The target is the eukaryotic 40S ribosomal protein S16.

Target sequence: MSQGQELEQVQCFGRKKTAVAVTYCKRGRGLIKINGCPIELVEPEILRFKAFEPILLLGKSRFAGVDMRIRVKGGGHTSQIYAIRQSIAKALVAFYQKYVDEQSKKEIKDILVRYDRTLLVADPRRCEPKKFGGRGARARFQKSYR

Starting minibinder: GAEDRAQMRAELELARDIPDDMPVIFTPDDDDDLDGELVEVTNAGYLEYRARRLGAPDLLEAYRRSR

The predicted pose of the binder on its target:
């Protein structure tokens, strides 16, 4: 049953270790809240700029047309901040792909990836995770893949 | 692993306030170089995918019973 599918909205998850954040993004006026608090007041203060990275990189103008509600659970403070920043980045990319256009989405994606791929991709452990295709599972799929 | 199960529990806690039919957009297999197409599913479908990927179908089943 349809109940207002005209809402321009997306929901995306960000993750770091055991921390998970979900960002609900809709057409709006630039409001961003984390667990009910404005993002400008996120704690710990030392890591506040880390949560802001997607906004700082892309500019407030790209966020001015959306509202974002973020909820985060699990992990510690640092992991939560990383999960939050990833969910924000993913949500904006998804919103632009679905409701704006592909070219604008590519521009945003390129900016984010150039700065730090972990804004959009799961963070490979600092040790050197050889997770790029062709590892165990990929090798088996190559044998049976067409 | 313990980390995967803890992550699944956190995802389920966050999902408690999300309608089952709410659209969720994600890239299947977050390790793909972001070249993959974004996929839209329902929240219920997303949780099913996550539980399978994290090896925690029991946690999803318990969550569904507690609702």
């Amino acid at each position: 049953m349809s109940q207002g599918q005209e809402l321009e909205q997306v929901q995306c998850f960000g993750r770091k270790k055991t921390a998970v954040a979900v960002t609900y993004c809709k057409r709006g006026r630039g409001l961003i809240k984390i667990n009910g608090c404005p993002i400008e007041l996120v704690e710990p203060e030392i890591l506040r700029f880390k949560a802001f990275e997607p906004i700082l990189l892309l500019g407030k103008s790209r966020f001015a047309g959306v509202d974002m509600r973020i909820r985060v659970k699990g992990g510690g403070h640092t992991s939560q901040i990383y999960a939050i920043r990833q969910s924000i980045a993913k949500a904006l990319v998804a919103f632009y792909q679905k409701y704006v256009d592909e070219q604008s989405k590519k521009e945003i994606k390129d900016i984010l990836v150039r700065y730090d791929r972990t804004l959009l991709v799961a963070d490979p452990r600092r040790c050197e995770p050889k997770k790029f295709g062709g590892r165990g599972a990929r090798a088996r799929f190559q044998k049976s893949y067409r | 692993g313990a980390e995967d199960r803890a992550q699944m529990r956190a995802e389920l806690e966050l999902a408690r306030d999300i309608p089952d039919d709410m659209p969720v957009i994600f890239t299947p297999d977050d390790d793909d170089d972001l070249d993959g197409e974004l996929v839209e599913v329902t929240n219920a479908g997303y949780l099913e995918y996550r539980a399978r990927r994290l090896g925690a179908p029991d946690l999803l089943e318990a969550y569904r019973r507690s609702r």

All structures and effects on binding described here are computed, and none has been confirmed by experiment.

With alanine in place of Leu14 in the first helix and tyrosine in place of Glu40 in the second strand, the binder is predicted to bind more weakly. In the starting design, which serves as the reference, Leu14 lies against target Val20, Ala21, Val22 and Arg71 through Lys73, while Glu40 forms a salt bridge with target Lys98. The variant cannot be placed reliably. Lost nonpolar bulk or lost charge could each be responsible.

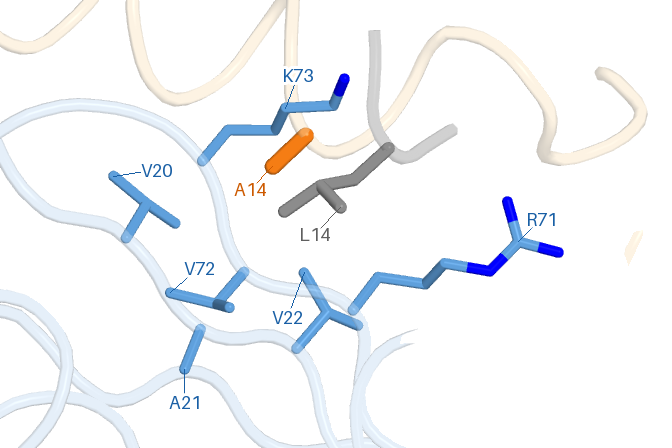
Alanine in place of Leu14 near target Val20 to Val22 and Arg71 to Lys73, with the old side chain gray, the new one orange and target residues blue. Each close-up shows one of several predicted models, with close polar atoms joined by dashes; the text counts only contacts that most of the models share.

Tyrosine in place of Glu13 in the first helix, with glutamine in place of Leu34 in a loop, leaves predicted binding about the same. Tyrosine rests on target Lys73 as glutamate did. The polar glutamine gives up leucine's contacts with target Lys109 and Leu120, and the binder shifts, apparently at little net cost. The reference stays.

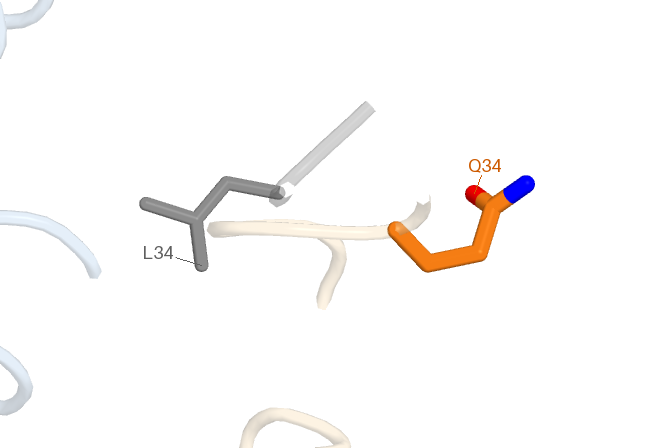
Glutamine in place of Leu34, with the old binder laid onto the new pose and no target residue near enough to draw.

Phenylalanine in place of Tyr46, in the second helix, makes no appreciable difference to predicted binding. Tyr46 touches target Phe13 and hydrogen-bonds to target Arg15, and the substitution keeps the ring but removes its hydroxyl. The hydroxyl may be dispensable, though the variant's placement is too uncertain to be sure. Tyrosine is retained.

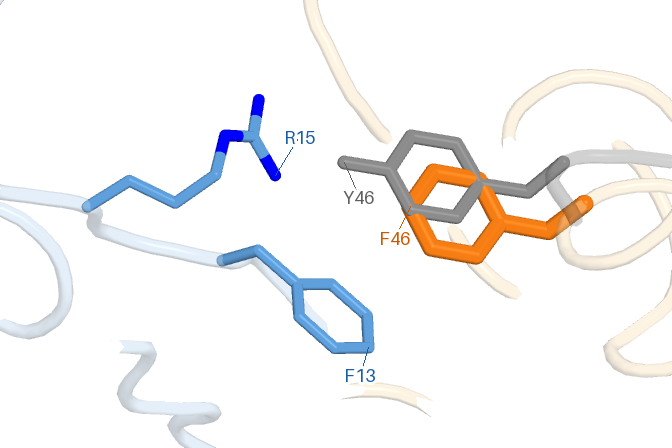
Phenylalanine in place of Tyr46 beside target Phe13 and Arg15.

A variant with tyrosine in place of Gln7, in the first helix, is predicted to bind more weakly. Gln7 lies against target Arg15 and hydrogen-bonds to the backbone of target Lys17. No dependable pose emerges with tyrosine, but a rigid ring plausibly fits badly where a slender amide reaches the target's main chain.

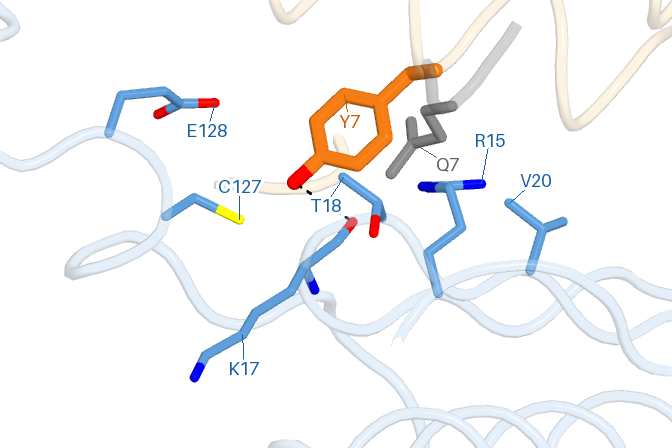
Tyrosine in place of Gln7 among target Arg15, Lys17, Thr18 and Val20.

Lysine in place of Glu11 in the first helix and aspartate in place of Glu40 together give weaker predicted binding. Glu11 touches target Val20, and lysine would bring positive charge to an already basic surface. Aspartate keeps the charge of Glu40 but may be too short to reach target Lys98. With the pose unresolved, neither explanation can be singled out.

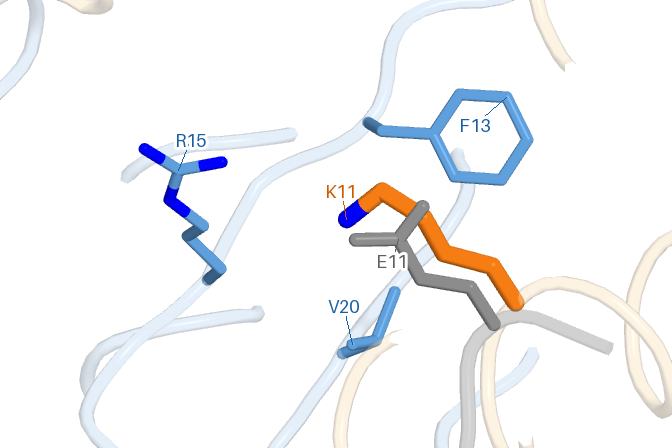
Lysine in place of Glu11 near target Phe13, Arg15 and Val20.

Predicted binding is essentially unchanged with aspartate in place of Glu13. The shorter acid still touches target Lys73, as tyrosine did, so this contact seems to demand no particular size or charge. The starting design remains the reference.

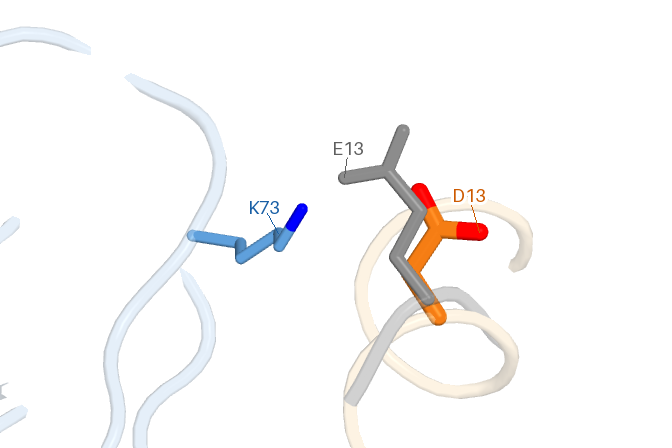
Aspartate in place of Glu13 next to target Lys73.

Two loop substitutions, glutamate in place of Asp31 and valine in place of Leu34, yield a binder predicted to bind more tightly. Asp31 only grazes target Val121 and Ala122, and Glu31 finds no lasting partner. Where Leu34 touched target Lys109 and Leu120, Val34 nestles against target Val113, Arg117 and Val121 and makes a backbone hydrogen bond to Lys109. The compact nonpolar side chain may seat the loop better, although its effect is not isolated. This variant becomes the reference.

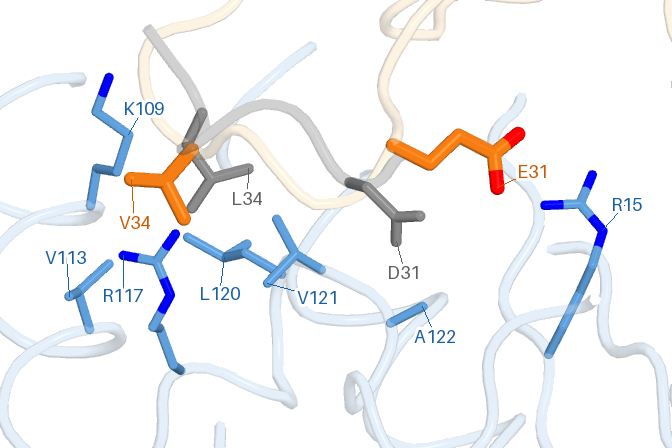
Valine in place of Leu34 and glutamate in place of Asp31, with target Lys109, Val113, Arg117 and Val121 among the residues drawn.

With proline in place of Glu3 and lysine in place of Leu14, both in the first helix, the binder is predicted to bind far more weakly. Glu3 rests on target Lys17 and Thr18, and proline could disturb that end of the helix. Lysine puts a charge where leucine covers target Val20 and Val22, close to the positive target residues Arg71 and Lys73. The variant has no trustworthy pose in which to check either idea.

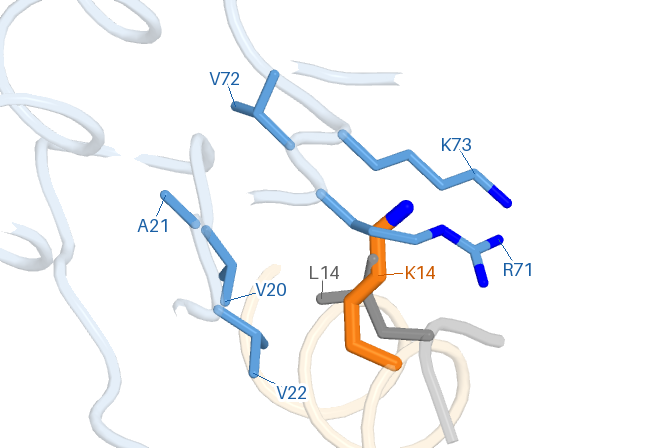
Lysine in place of Leu14, from the variant with Pro3, beside target Val20 to Val22 and Arg71 to Lys73.

Lysine in place of Asp4, near the start of that helix, again with lysine in place of Leu14, also gives much weaker predicted binding and an unresolved pose. Asp4 only brushes target Lys130, though reversing its charge could still matter. Every variant that removes Leu14 fares worse, which suggests that this patch needs a sizeable nonpolar side chain, even though the leucine is never changed alone.

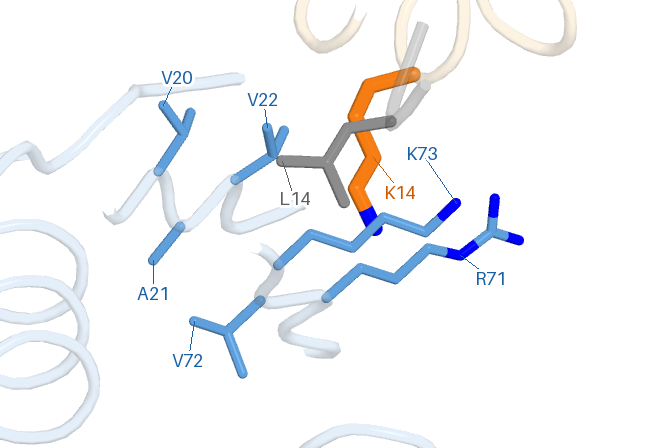
Lysine in place of Leu14, from the variant with Lys4, facing target Val20 to Val22 and Arg71 to Lys73.

The variant with glutamine in place of Met22 in a loop and aspartate in place of Ile25 in the first strand is predicted to bind more tightly. Gln22 touches target Gln9, Gln11 and Tyr24 more lightly than methionine did. Ile25 lay against target Val10, Ala94 and Lys98. Asp25 keeps the Val10 contact and the backbone pairing with target Gln11, adds a hydrogen bond to that residue's backbone, and forms a salt bridge with Lys98. Binder Leu38 now covers target Ala94. The new charge pair is a plausible source of the gain, and both substitutions enter the reference.

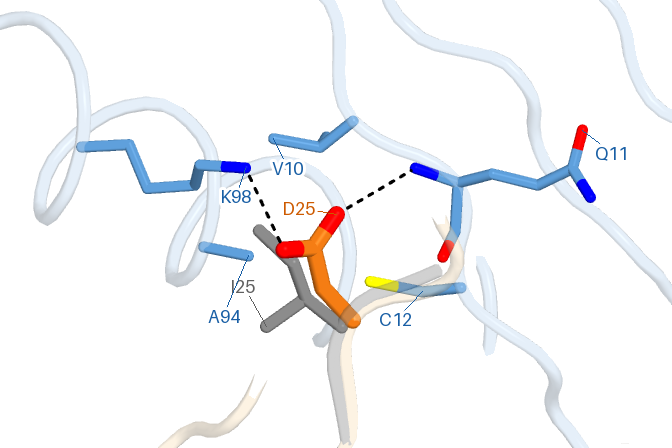
Aspartate in place of Ile25 near target Val10, Gln11, Ala94 and Lys98.

Glycine in place of Glu13, combined with serine in place of Asp35 in a loop, is predicted to bind far more weakly, and the variant has no reliable placement. In the reference, Glu13 and Asp35 only skim target Lys73 and Lys109, respectively, so contacts do little to explain the drop. Glycine may loosen the helix carrying Leu14, and serine removes a negative charge near a basic surface.

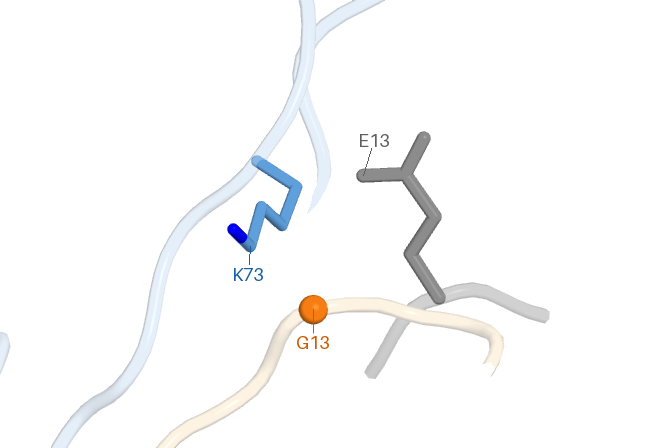
Glycine in place of Glu13 near target Lys73, with the variant laid onto the earlier design's pose.

Glutamate in place of Asp25 leaves predicted binding about level. The longer acid preserves the hydrogen bonds to target Gln11, the contact with target Val10 and the salt bridge with target Lys98, against which it also rests. Either length appears to serve, and aspartate stays.

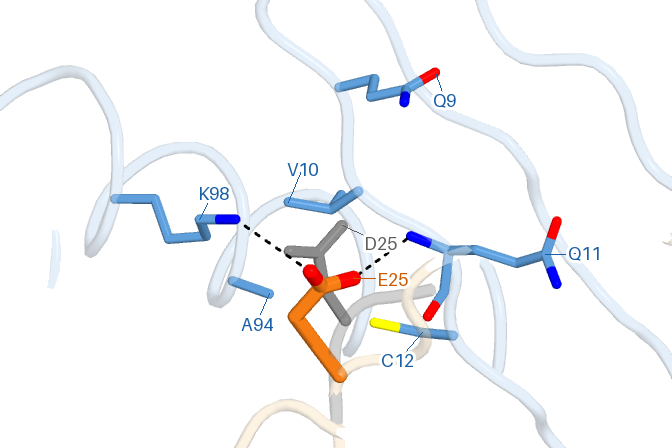
Glutamate in place of Asp25 beside target Val10, Gln11 and Lys98.

With methionine in place of Asn43, in the second helix, the binder is predicted to bind more tightly. Asparagine has no persistent contact with the target, whereas methionine reaches target Phe13. A long, flexible, nonpolar side chain suits an aromatic face, and the added packing probably accounts for this single substitution's gain. Met43 joins the reference.

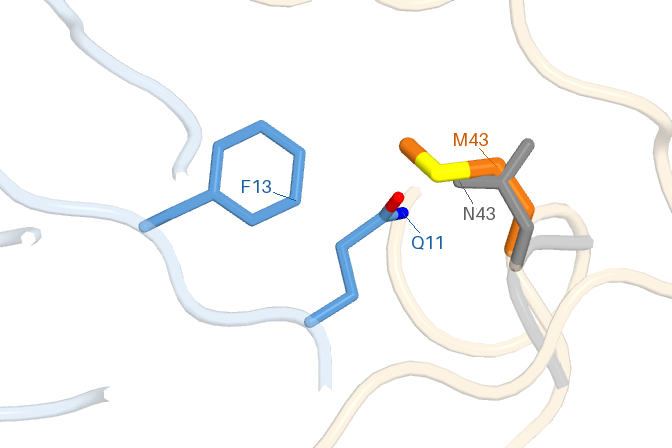
Methionine in place of Asn43 near target Gln11 and Phe13.

Asparagine in place of Asp33 and leucine in place of Asp35, on either side of Val34 in the loop, make a variant predicted to bind more weakly. Position 33 stays peripheral, grazing target Val121 and now Ala137 as well. In the current reference Asp35 forms a salt bridge with target Lys109, which leucine can hold only through a backbone hydrogen bond. Binder Val34 also loses its bond to Lys109 and its contact with target Arg117. Removing the acid at 35 may unsettle this stretch of loop, and the reference stands.

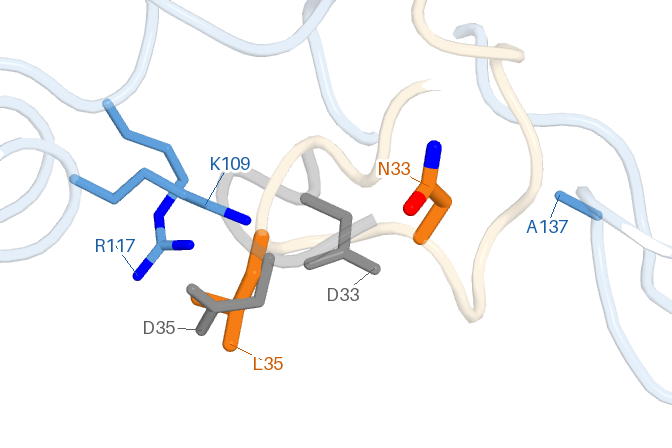
Leucine in place of Asp35 and asparagine in place of Asp33 near target Lys109, Arg117 and Ala137, with the old binder laid onto the new pose.

Isoleucine in place of Glu11, again with asparagine in place of Asp33, gives tighter predicted binding. Ile11 touches target Val20 as glutamate did, but offers it a nonpolar partner, while Asn33 still just brushes target Val121. The binder shifts: its Asp4 gains a salt bridge with target Arg126, Gln7 a hydrogen bond to target Arg15, and Leu14 a contact with target Phe13. In exchange, Leu14 leaves target Val72, and Asp25 loses target Val10 and its extra bond to the target Gln11 backbone. Since Asn33 appears in both a gain and a loss, Ile11 is the likelier contributor. Both are carried into the reference.

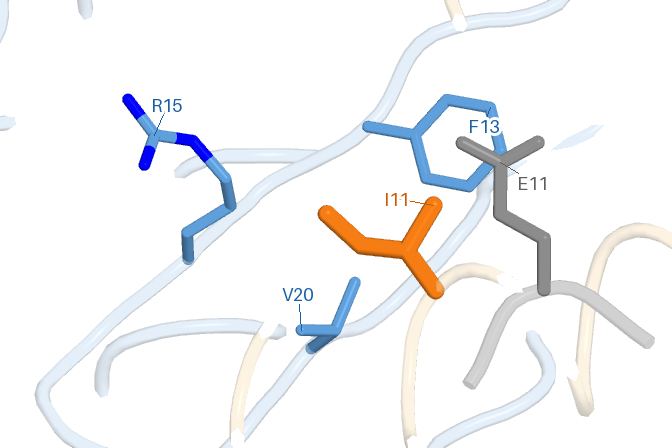
Isoleucine in place of Glu11 beside target Phe13, Arg15 and Val20.

Tryptophan in place of Gln7 and tyrosine in place of Ala10, a helical turn apart, are together predicted to bind far more weakly. Gln7 hydrogen-bonds to target Arg15 and the target Lys17 backbone, while the small Ala10 fits against target Val20 and Lys73. No credible pose is found. As with the earlier tyrosine at position 7, large rings probably keep the helix from lying close to the target.

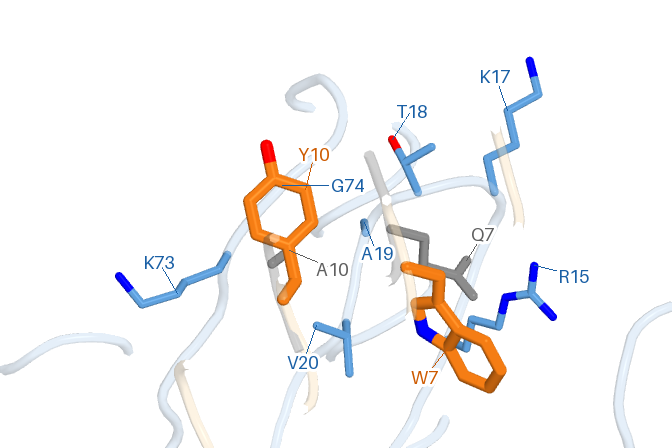
Tryptophan in place of Gln7 and tyrosine in place of Ala10 among target Arg15, Lys17, Val20 and Lys73.

Phenylalanine in place of Glu31 has little effect on predicted binding. Glu31 by now pairs backbones with target Glu128 and touches target Pro129, whereas the ring lies on target Cys127. Binder Asp4 loses its salt bridge to target Arg126, and binder Asp29 its backbone bond to Glu128, but binder Asp30 also escapes the like charge of Glu128. These changes may roughly cancel, and glutamate is kept.

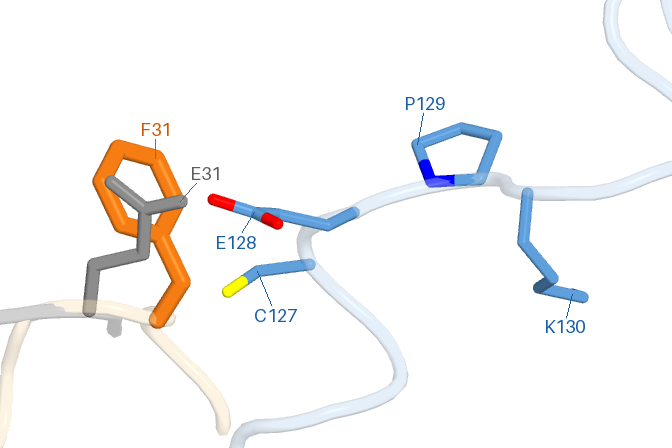
Phenylalanine in place of Glu31 next to target Cys127, Glu128, Pro129 and Lys130.

The best design is the reference carrying Ile11, Gln22, Asp25, Glu31, Asn33, Val34 and Met43. It has a confidently modelled interface and is predicted to bind far more tightly than the starting design.

Final sequence: GAEDRAQMRAILELARDIPDDQPVDFTPDDEDNVDGELVEVTMAGYLEYRARRLGAPDLLEAYRRSR

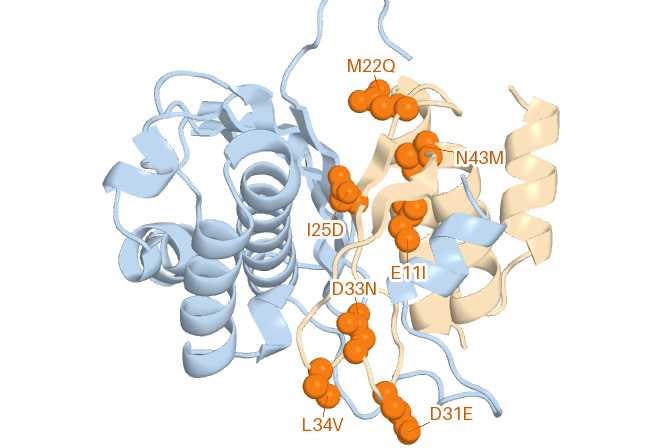
The whole final complex, with the target pale blue, the binder pale orange and side chains that differ from the start as orange spheres.

Against this target, the predictions favor nonpolar cover for the strand surface around its Phe13, Val20 and Val22. Binder Leu14 sits at the center, with Ile11 and a small Ala10 on Val20 and Met43 joining Val24 and Tyr46 on Phe13. Binder position 7 favors a slim polar side chain such as glutamine, able to bond with target Arg15 and the target Lys17 backbone.

Around that patch, the predictions favor acids facing the target's basic residues. Either aspartate or glutamate serves at binder position 25, which pairs backbones with target Gln11 and shares target Lys98 with binder Glu40. The loop does best with a compact valine at 34 and aspartate kept at 35, near target Arg117 and Lys109. In the final model, binder Phe26, Pro28, Val39, Val41 and Tyr49 also gather on target Phe141, though no variant tests them.

The predictions argue against aromatic bulk at binder position 7 and, from paired substitutions only, against a large ring at 10, lysine at 11, alanine or lysine at 14, glycine at 13, and replacing Asp35 or Glu40. Positions 13 and 31 otherwise appear tolerant, accepting either an acid or an aromatic ring.